Side-chain replacements in a minibinder against a NACHT-associated protein

The target is the NACHT C-terminal Cysteine and Histidine-containing domain-containing protein of Picosynechococcus sp. PCC 7003.

Target sequence: MQTDTISQTLPARRRTAKRISERSLQPKSSREQALASQSLLKKLNKETNLDQRTRLVARLSAYVPDHPEIIPNLLTALRQARRKSTLKLAVDTLGQLIDLEQLPLVLPQVKHIYQTVTPNSPNRRYCYKLLWDWSKTLPYEAFQQAWSSC

Starting binder sequence: MDERIRRKVERIRRKIARLERRLEELLEEASSSGDSEAYRRRARQFLEEEDEFFDLLYDDDDDFDDIDFSEFFESDFFELALKLMRFVKEDAA

The predicted pose of the binder on its target:
């Protein structure tokens, strides 16, 4: 029994500049996404390095954005990562991931991290950026209610 | 010490001080002018300047490692900026 895939309509051989760049930027088929997410989860279950765990959950968020390990690992990176690239990745990922419904659950935790890390640390600067971006892009009352509830 | 980096650090320190001073001025004017459109335009312009400044700092530029942000983050700048945000983002009816 054969299965039809919509992606098979794309030319298998196109000129070099167009084929690779467009493919690397596009979402994979749902089968490839399921296999990629399972591979990422297996790696995450074995990984103990904070920077690597952050990279894994950031990649996982593109496939399974509601996976329960994503947000806690990103918050741990905000609190404990020492590399600025890891902090930047955590901020970028949380900024894309958290919407208005999740904000009341996540913002208080980011606020707590912001308030407890050393003032001259990169961690504080990156938490500030995330909080500021949310304050700009979300309705004022929703942000202020979540900010004040802590 | 690299003179280019020193000049960049000093420029950033001046910008921070300017932002803090302007925020204080806007908040002092809020009680008398906060309902005016001219005030809201000035407040919105300030918040846009702050946003652009922090986008610059957010870039992973090692030149900023020499800047001591302790005074800025120990101040109430973020919470005061949130108070100013109230006048810009009001859901008026």
């Amino acid at each position: 029994m054969q299965t039809d895939t919509i992606s098979q309509t794309l030319p298998a051989r196109r000129r070099t500049a167009k084929r690779i760049s467009e493919r690397s930027l596009q979402p994979k088929s749902s089968r490839e996404q399921a296999l990629a997410s399972q591979s990422l989860l297996k790696k995450l279950n074995k990984e103990t390095n904070l920077d690597q765990r952050t990279r894994l959950v950031a990649r996982l968020s593109a496939y399974v954005p509601d996976h329960p390990e994503i947000i806690p690992n990103l918050l741990t990176a905000l609190r404990q990562a020492r590399r600025k690239s890891t902090l930047k990745l955590a901020v970028d990922t949380l900024g894309q991931l958290i919407d208005l419904e999740q904000l009341p659950l996540v913002l208080p935790q980011v606020k707590h991290i912001y308030q407890t890390v050393t003032p001259n640390s990169p961690n504080r600067r990156y938490c500030y950026k995330l909080l500021w971006d949310w304050s700009k892009t979300l309705p004022y009352e929703a942000f202020q209610q979540a900010w004040s509830s802590c | 010490m690299d003179e280019r980096i020193r000049r960049k650090v000093e420029r950033i320190r001046r910008k921070i001080a300017r932002l803090e001073r302007r925020l204080e001025e806007l908040l002092e004017e809020a009680s008398s002018s906060g309902d005016s459109e001219a005030y809201r335009r000035r407040a919105r312009q300030f918040l846009e300047e702050e946003d652009e400044f922090f986008d610059l700092l957010y870039d992973d530029d090692d030149d900023f490692d020499d800047i001591d942000f302790s005074e800025f983050f120990e101040s109430d700048f973020f919470e005061l900026a949130l108070k100013l945000m109230r006048f810009v983002k009001e859901d008026a009816a």

All structures and outcomes described here are computed predictions, untested by experiment.

The first variant carries Y58F. In the binder's second helix, Tyr58 lies against target Lys88, Val91, Tyr126 and Lys129, and hydrogen bonds to Asp92 and the Lys88 backbone. The replacement yields a binder predicted to grip far less firmly, so the starting sequence remains the working design. No reliable pose emerges, suggesting that this version of the interface depends on the hydroxyl.

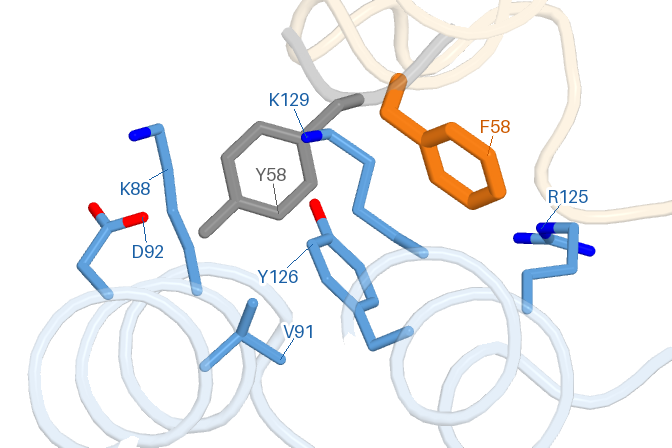
Y58F near target Lys88, Asp92 and Tyr126, with the old side chain gray, the new one orange and target residues blue. Only one of the repeated predictions is pictured each time, with dashes for its possible hydrogen bonds; the text counts only contacts that most of the models share.

F53L alters a second-helix residue with no steady target contact. Predicted affinity weakens, and the replacement is dropped. Leu53 makes no steady contact either, but binder Asp55, Phe69 and Phe73 each lose an interaction, so Phe53 may support the interface indirectly.

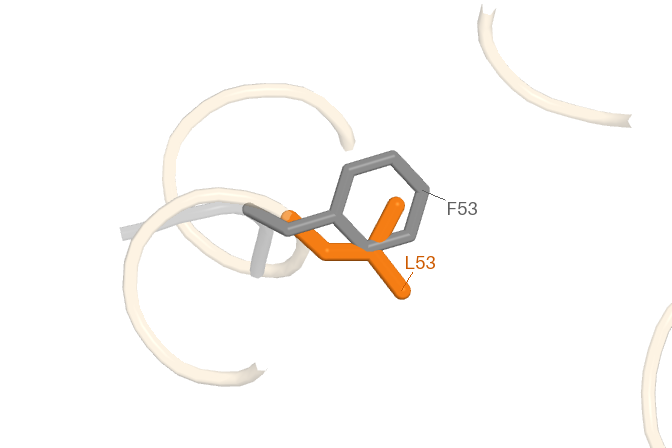
F53L, with no target residue close enough to draw.

In Y58Q+D61Q+F78W, Tyr58 changes along with loop residue Asp61, which grazes target Lys84, and third-helix Phe78, which nestles among target Tyr128, Leu131, Trp132, Phe143 and Trp147. This binder is expected to grip far worse and is discarded. It cannot be placed confidently; losing the ring at 58 or crowding the site at 78 could be responsible.

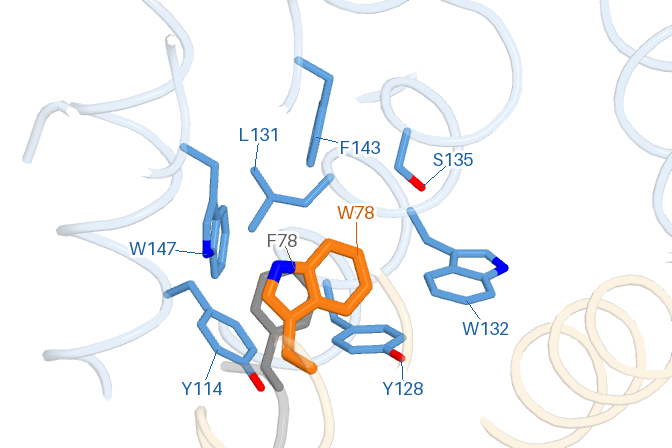
F78W among target Tyr128, Leu131, Trp132, Phe143 and Trp147.

E50N+F73H+D91K replaces Glu50, which contacts target Tyr128 and Trp132; loop residue Phe73, which rests on target Tyr114, Pro119, Arg124, Arg125 and Tyr128; and Asp91, which skims target Glu141. The modelled association deteriorates sharply, and the working design stands. No dependable pose results, perhaps because histidine is too polar to substitute for Phe73.

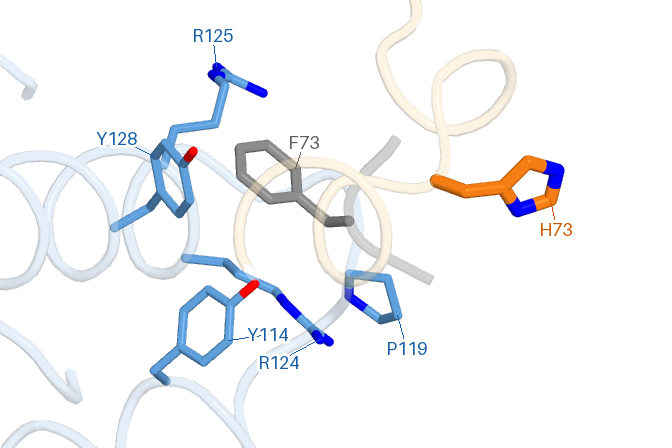
F73H beside target Tyr114, Pro119, Arg124, Arg125 and Tyr128.

Next is F54P+Y58R+F69Y, which changes Tyr58 together with Phe54, lying on target Tyr128, and Phe69, touching target Asn120 and Arg125. Predicted affinity is much worse, and the set is rejected. There is no trustworthy pose to inspect, though proline may disrupt the second helix and arginine may be repelled by nearby target lysines.

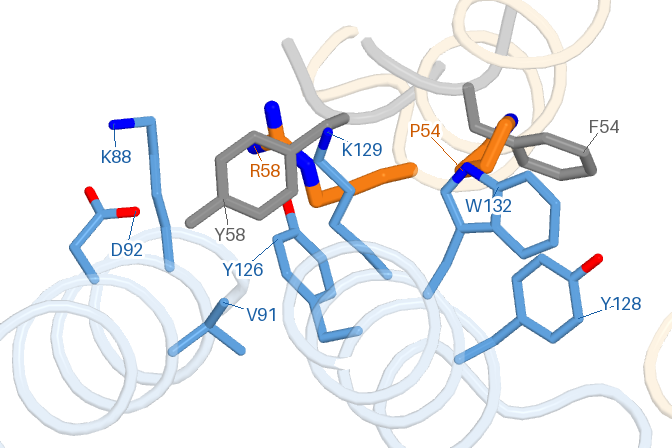
Y58R and F54P near target Lys88, Tyr128, Lys129 and Trp132.

E50K+F54W+K89A alters Glu50 and Phe54, both against target Tyr128, and third-helix Lys89, which hydrogen bonds to the target backbone at Ser135, Lys136 and Leu138. The resulting binder is predicted to hold less firmly and is set aside. Trp54 reaches target Trp132 and Ala89 touches target Tyr140, but the hydrogen bonds from positions 50 and 89 vanish, plausibly outweighing that packing.

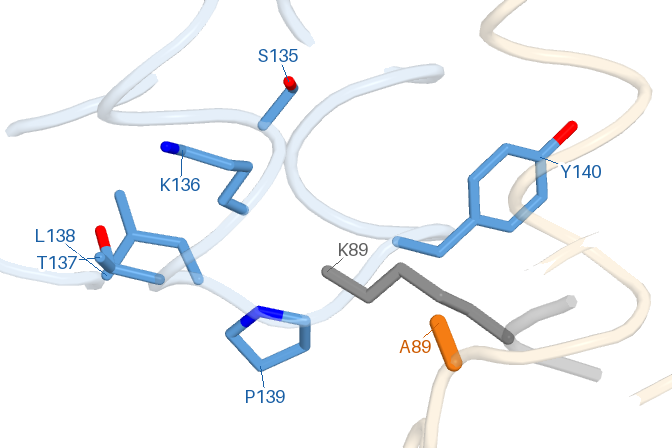
K89A beside target Ser135, Lys136, Leu138 and Tyr140.

D51V+D61G+M85V replaces Asp51, salt-bridged to target Lys136, the peripheral Asp61, and Met85, which lies on target Trp132 and Tyr140. Computed affinity weakens, and nothing is kept. Val85 retains those neighbors, but the salt bridge disappears and binder Phe78 leaves target Phe143; either loss may matter.

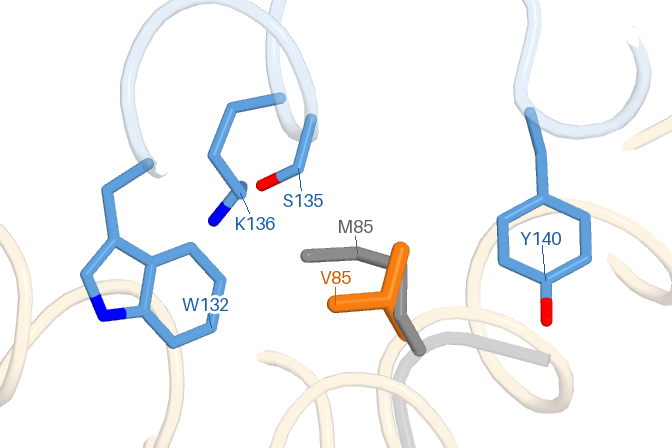
M85V near target Trp132, Lys136 and Tyr140.

S75E changes a serine at the start of the third helix that has no steady target contact. The binder is predicted to grip far better and becomes the working design. Glu75 forms a salt bridge with target Lys111, hydrogen bonds to Gln115, lies against Tyr114 and Trp147, and makes a backbone hydrogen bond with Tyr114. The longer side chain apparently recruits a new patch, outweighing polar contacts lost by binder Glu50, Asp55 and Asp65.

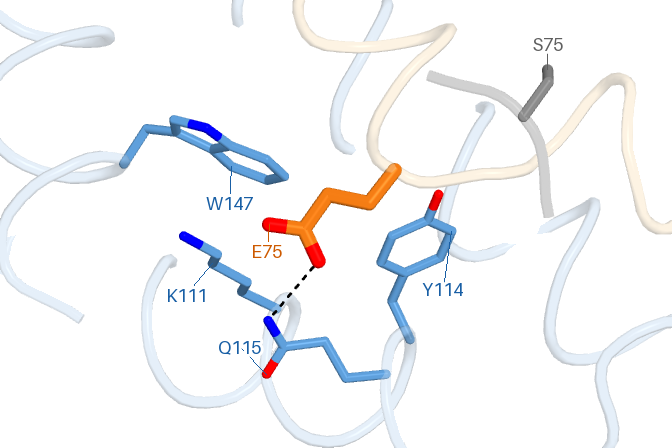
S75E with target Lys111, Tyr114, Gln115 and Trp147, the old binder laid onto the new pose.

V9I+R22K+Y58F combines first-helix positions lacking steady target contacts with removal of the Tyr58 hydroxyl near target Lys88 and Asp92. The modelled association improves, and all three are carried forward. Phe58 gives up the hydroxyl's bonds and settles against target Arg125, Tyr126 and Lys129. Y58F alone was damaging earlier, so context matters: Glu75 may make the hydroxyl dispensable, although no single replacement can be credited.

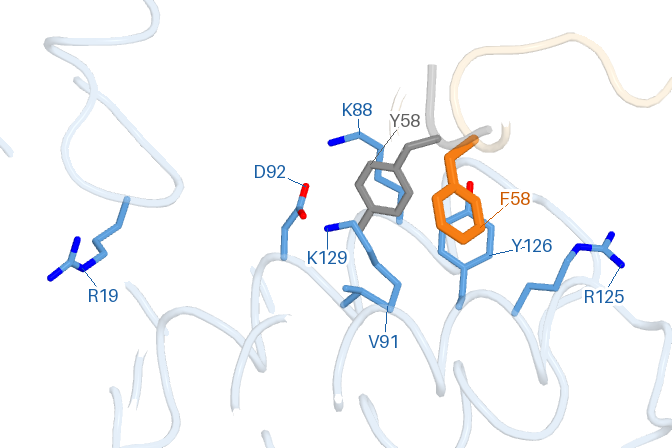
Y58F among target Lys88, Asp92, Arg125, Tyr126 and Lys129.

In E74S+F77N+E79D, Glu74 brushes target Tyr114, Arg124 and Tyr128, Phe77 brushes target Tyr128, and Glu79 both leans on and hydrogen bonds to target Trp147. Predicted affinity is improved, making this the working design. Ser74 gains a backbone hydrogen bond with target Tyr114, Asp79 keeps its predecessor's hydrogen bond, and Asn77 remains marginal. Binder Asp59 also pairs with target Lys88, so the benefit may be distributed.

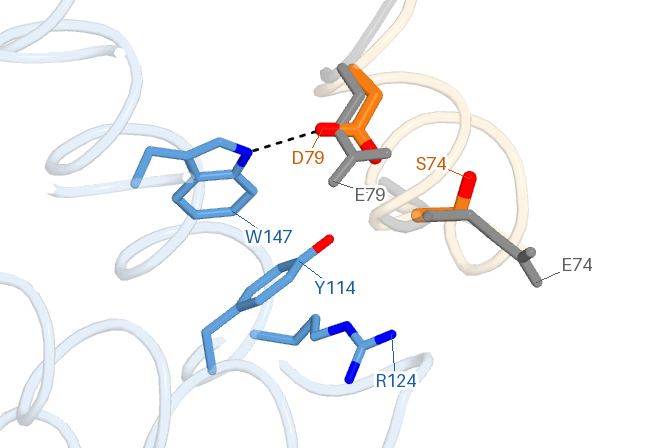
E74S and E79D near target Tyr114, Arg124 and Trp147.

D60I+F72V+E75A replaces Asp60, backbone-bonded to target Lys84; Phe72, grazing target Tyr128; and Glu75, engaging target Tyr114, Gln115 and Trp147. It yields a far looser predicted grip and is dropped. Ala75 retains only target Tyr114, and Ile60 has no steady partner. Shortening residue 75 is a likely contributor.

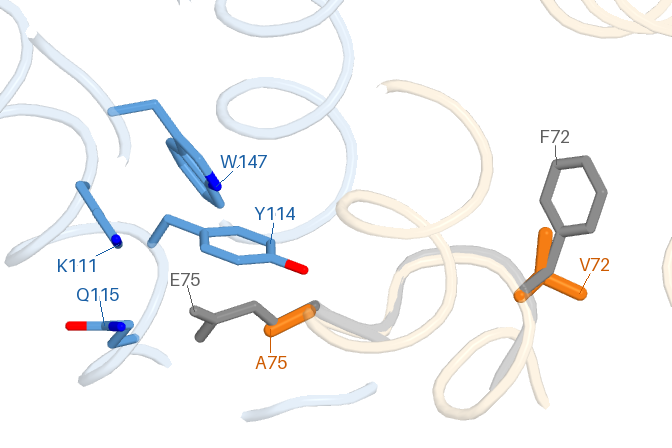
E75A and F72V with target Lys111, Tyr114, Gln115 and Trp147.

F54L+I67Y+S74N changes Phe54, now against target Tyr128, Lys129 and Trp132, and loop residues backbone-bonded to target Asn120 and Tyr114. Computed affinity weakens greatly, leaving the working design unchanged. Those backbone bonds survive, whereas Leu54 touches only target Trp132, suggesting that the broad ring is useful.

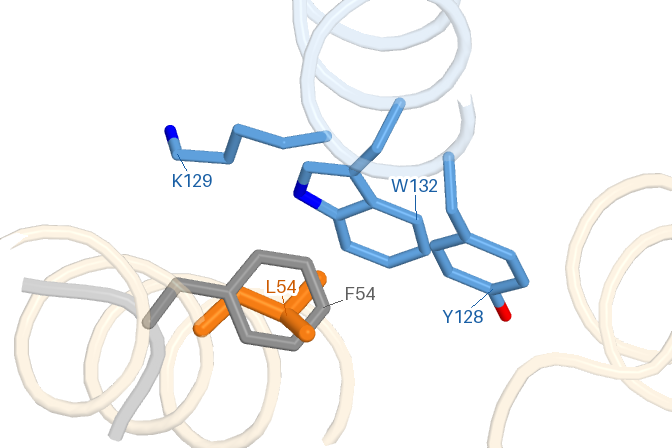
F54L beside target Tyr128, Lys129 and Trp132.

L47M+E75Q+M85A alters Leu47, on target Trp132; Glu75, at the target's Tyr114 patch; and Met85, on target Trp132, Lys136 and Tyr140. This binder is expected to grip about the same and is not adopted. Met47 and Gln75 preserve their contacts, while Ala85 keeps only target Tyr140. At position 75, length and hydrogen bonding appear to matter more than negative charge.

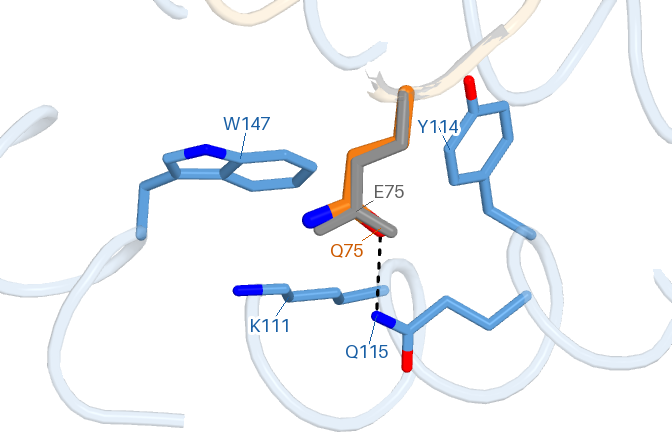
E75Q with target Lys111, Tyr114, Gln115 and Trp147.

K83I replaces a third-helix lysine without a steady target partner. The modelled association seems to hold, and the working design keeps lysine. Isoleucine finds no partner either, consistent with a position outside the interface.

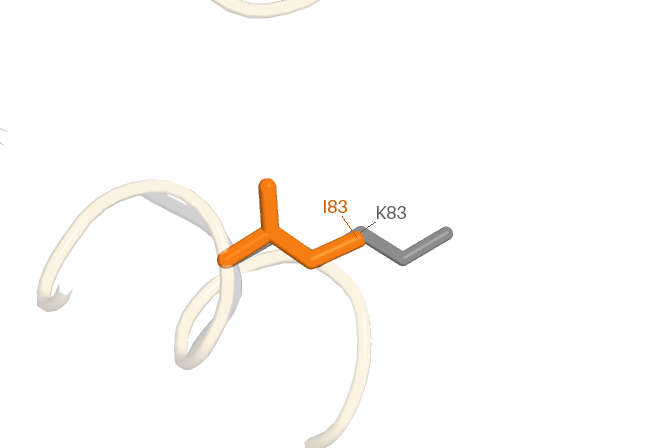
K83I, with no target residue near enough to show.

E50M+D62W+S74F involves Glu50, now only skimming target Tyr128 and Trp132, and Asp62 and Ser74, backbone-bonded to target Lys84 and Tyr114 respectively. Predicted affinity is much worse, and the variant is rejected. Met50 and Phe74 gain packing on target Trp132 and Tyr128, but position 74 loses its backbone bond and binder Asp59 its salt bridge. Added hydrophobic contact apparently fails to compensate.

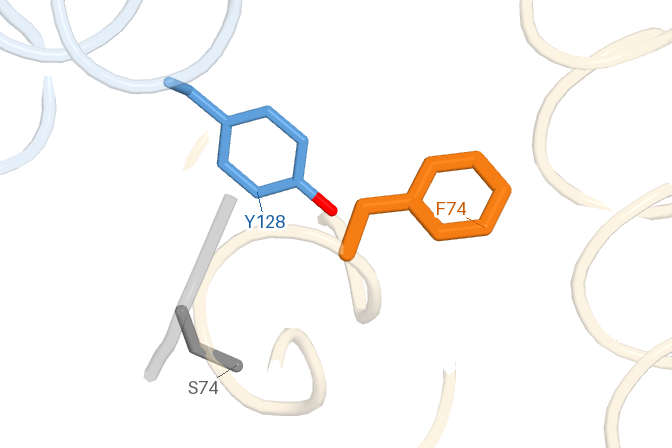
S74F near target Tyr128, the old binder laid onto the new pose.

D51Y+D59P+E75R removes the aspartates paired with target Lys136 and Lys88, and the glutamate bonded to target Gln115. The resulting binder is predicted to grip far less firmly and is discarded. No convincing pose is found. Lost salt bridges, a helical proline and a positive charge near target Lys111 are all possible causes.

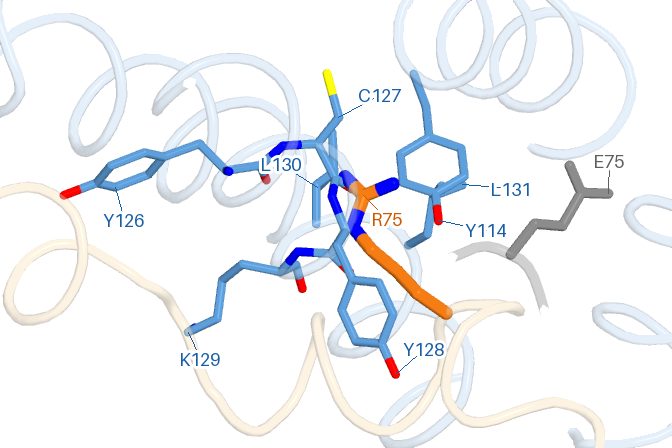
E75R near target Tyr114, Tyr128 and Leu131, the variant laid onto the earlier design's pose.

I67R+F69Q+R86M changes Ile67 and Phe69, both backbone-bonded to target Asn120, and Arg86, which rests on target Tyr140. Computed affinity weakens markedly, and the set is dropped. Gln69 bonds to the backbone of target Ser121 and Met86 keeps its packing, but neither loop position retains its original bond, suggesting an unfavorable loop shift.

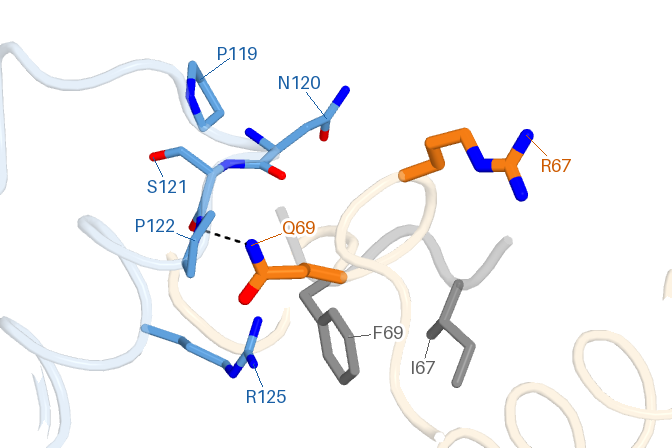
F69Q and I67R beside target Asn120, Ser121 and Arg125.

F78Y+A81D+L82I alters the third helix, where Phe78 occupies the target's aromatic patch, Ala81 touches target Trp132, and Leu82 meets target Tyr140, Phe143 and Trp147. The binder is predicted to grip worse and is not kept. Tyr78 and Asp81 add hydrogen bonds, but Tyr78 loses target Trp132 and Ile82 loses target Tyr140. Burying polar groups here may cost more than their bonds return.

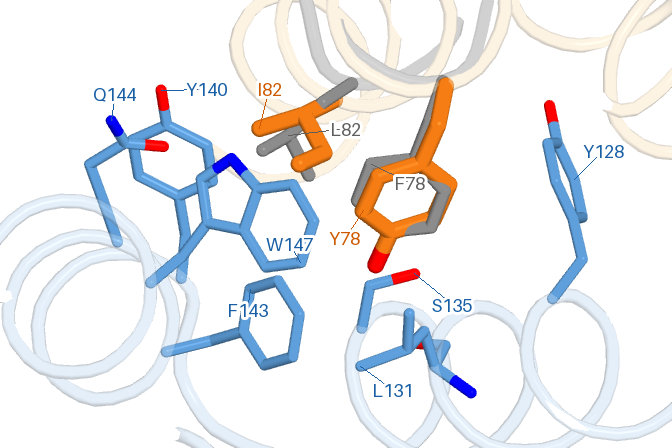
F78Y and L82I among target Tyr128, Leu131, Tyr140, Phe143 and Trp147.

The best design overall carries V9I+R22K+Y58F+E74S+S75E+F77N+E79D and is predicted to bind far better than the start, with a confidently modelled interface.

Final binder sequence: MDERIRRKIERIRRKIARLERKLEELLEEASSSGDSEAYRRRARQFLEEEDEFFDLLFDDDDDFDDIDFSEFFSEDNFDLALKLMRFVKEDAA

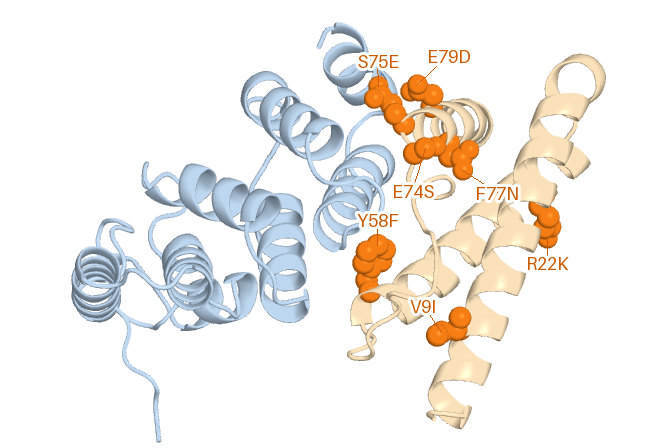
The final complex, with the target pale blue, the binder pale orange and side chains that differ from the start as orange spheres.

The predictions favor a nonpolar binder face over target Tyr128, Leu131, Trp132, Phe143 and Trp147, supplied by phenylalanines at 54 and 78, alanine at 81 and leucine at 82. They also favor a long polar residue at 75, glutamate or apparently glutamine, reaching target Tyr114, Gln115 and Trp147. Binder position 58 does best with an aromatic ring, the value of its hydroxyl depending on the surrounding sequence.

Around this core, the favored design pairs Asp51 and Asp59 with target Lys136 and Lys88, and directs Lys89 toward the target backbone. Its loop keeps phenylalanines at 69 and 73, serine at 74, and backbone bonds with target Asn120 and Tyr114. The predictions discourage proline in the second helix, polar groups on the nonpolar face, a short or positive residue at 75, bulk at 74 and replacing Phe53 with leucine. Apart from the single replacements at 53, 58 and 75, these preferences are inferred from changes made in combination.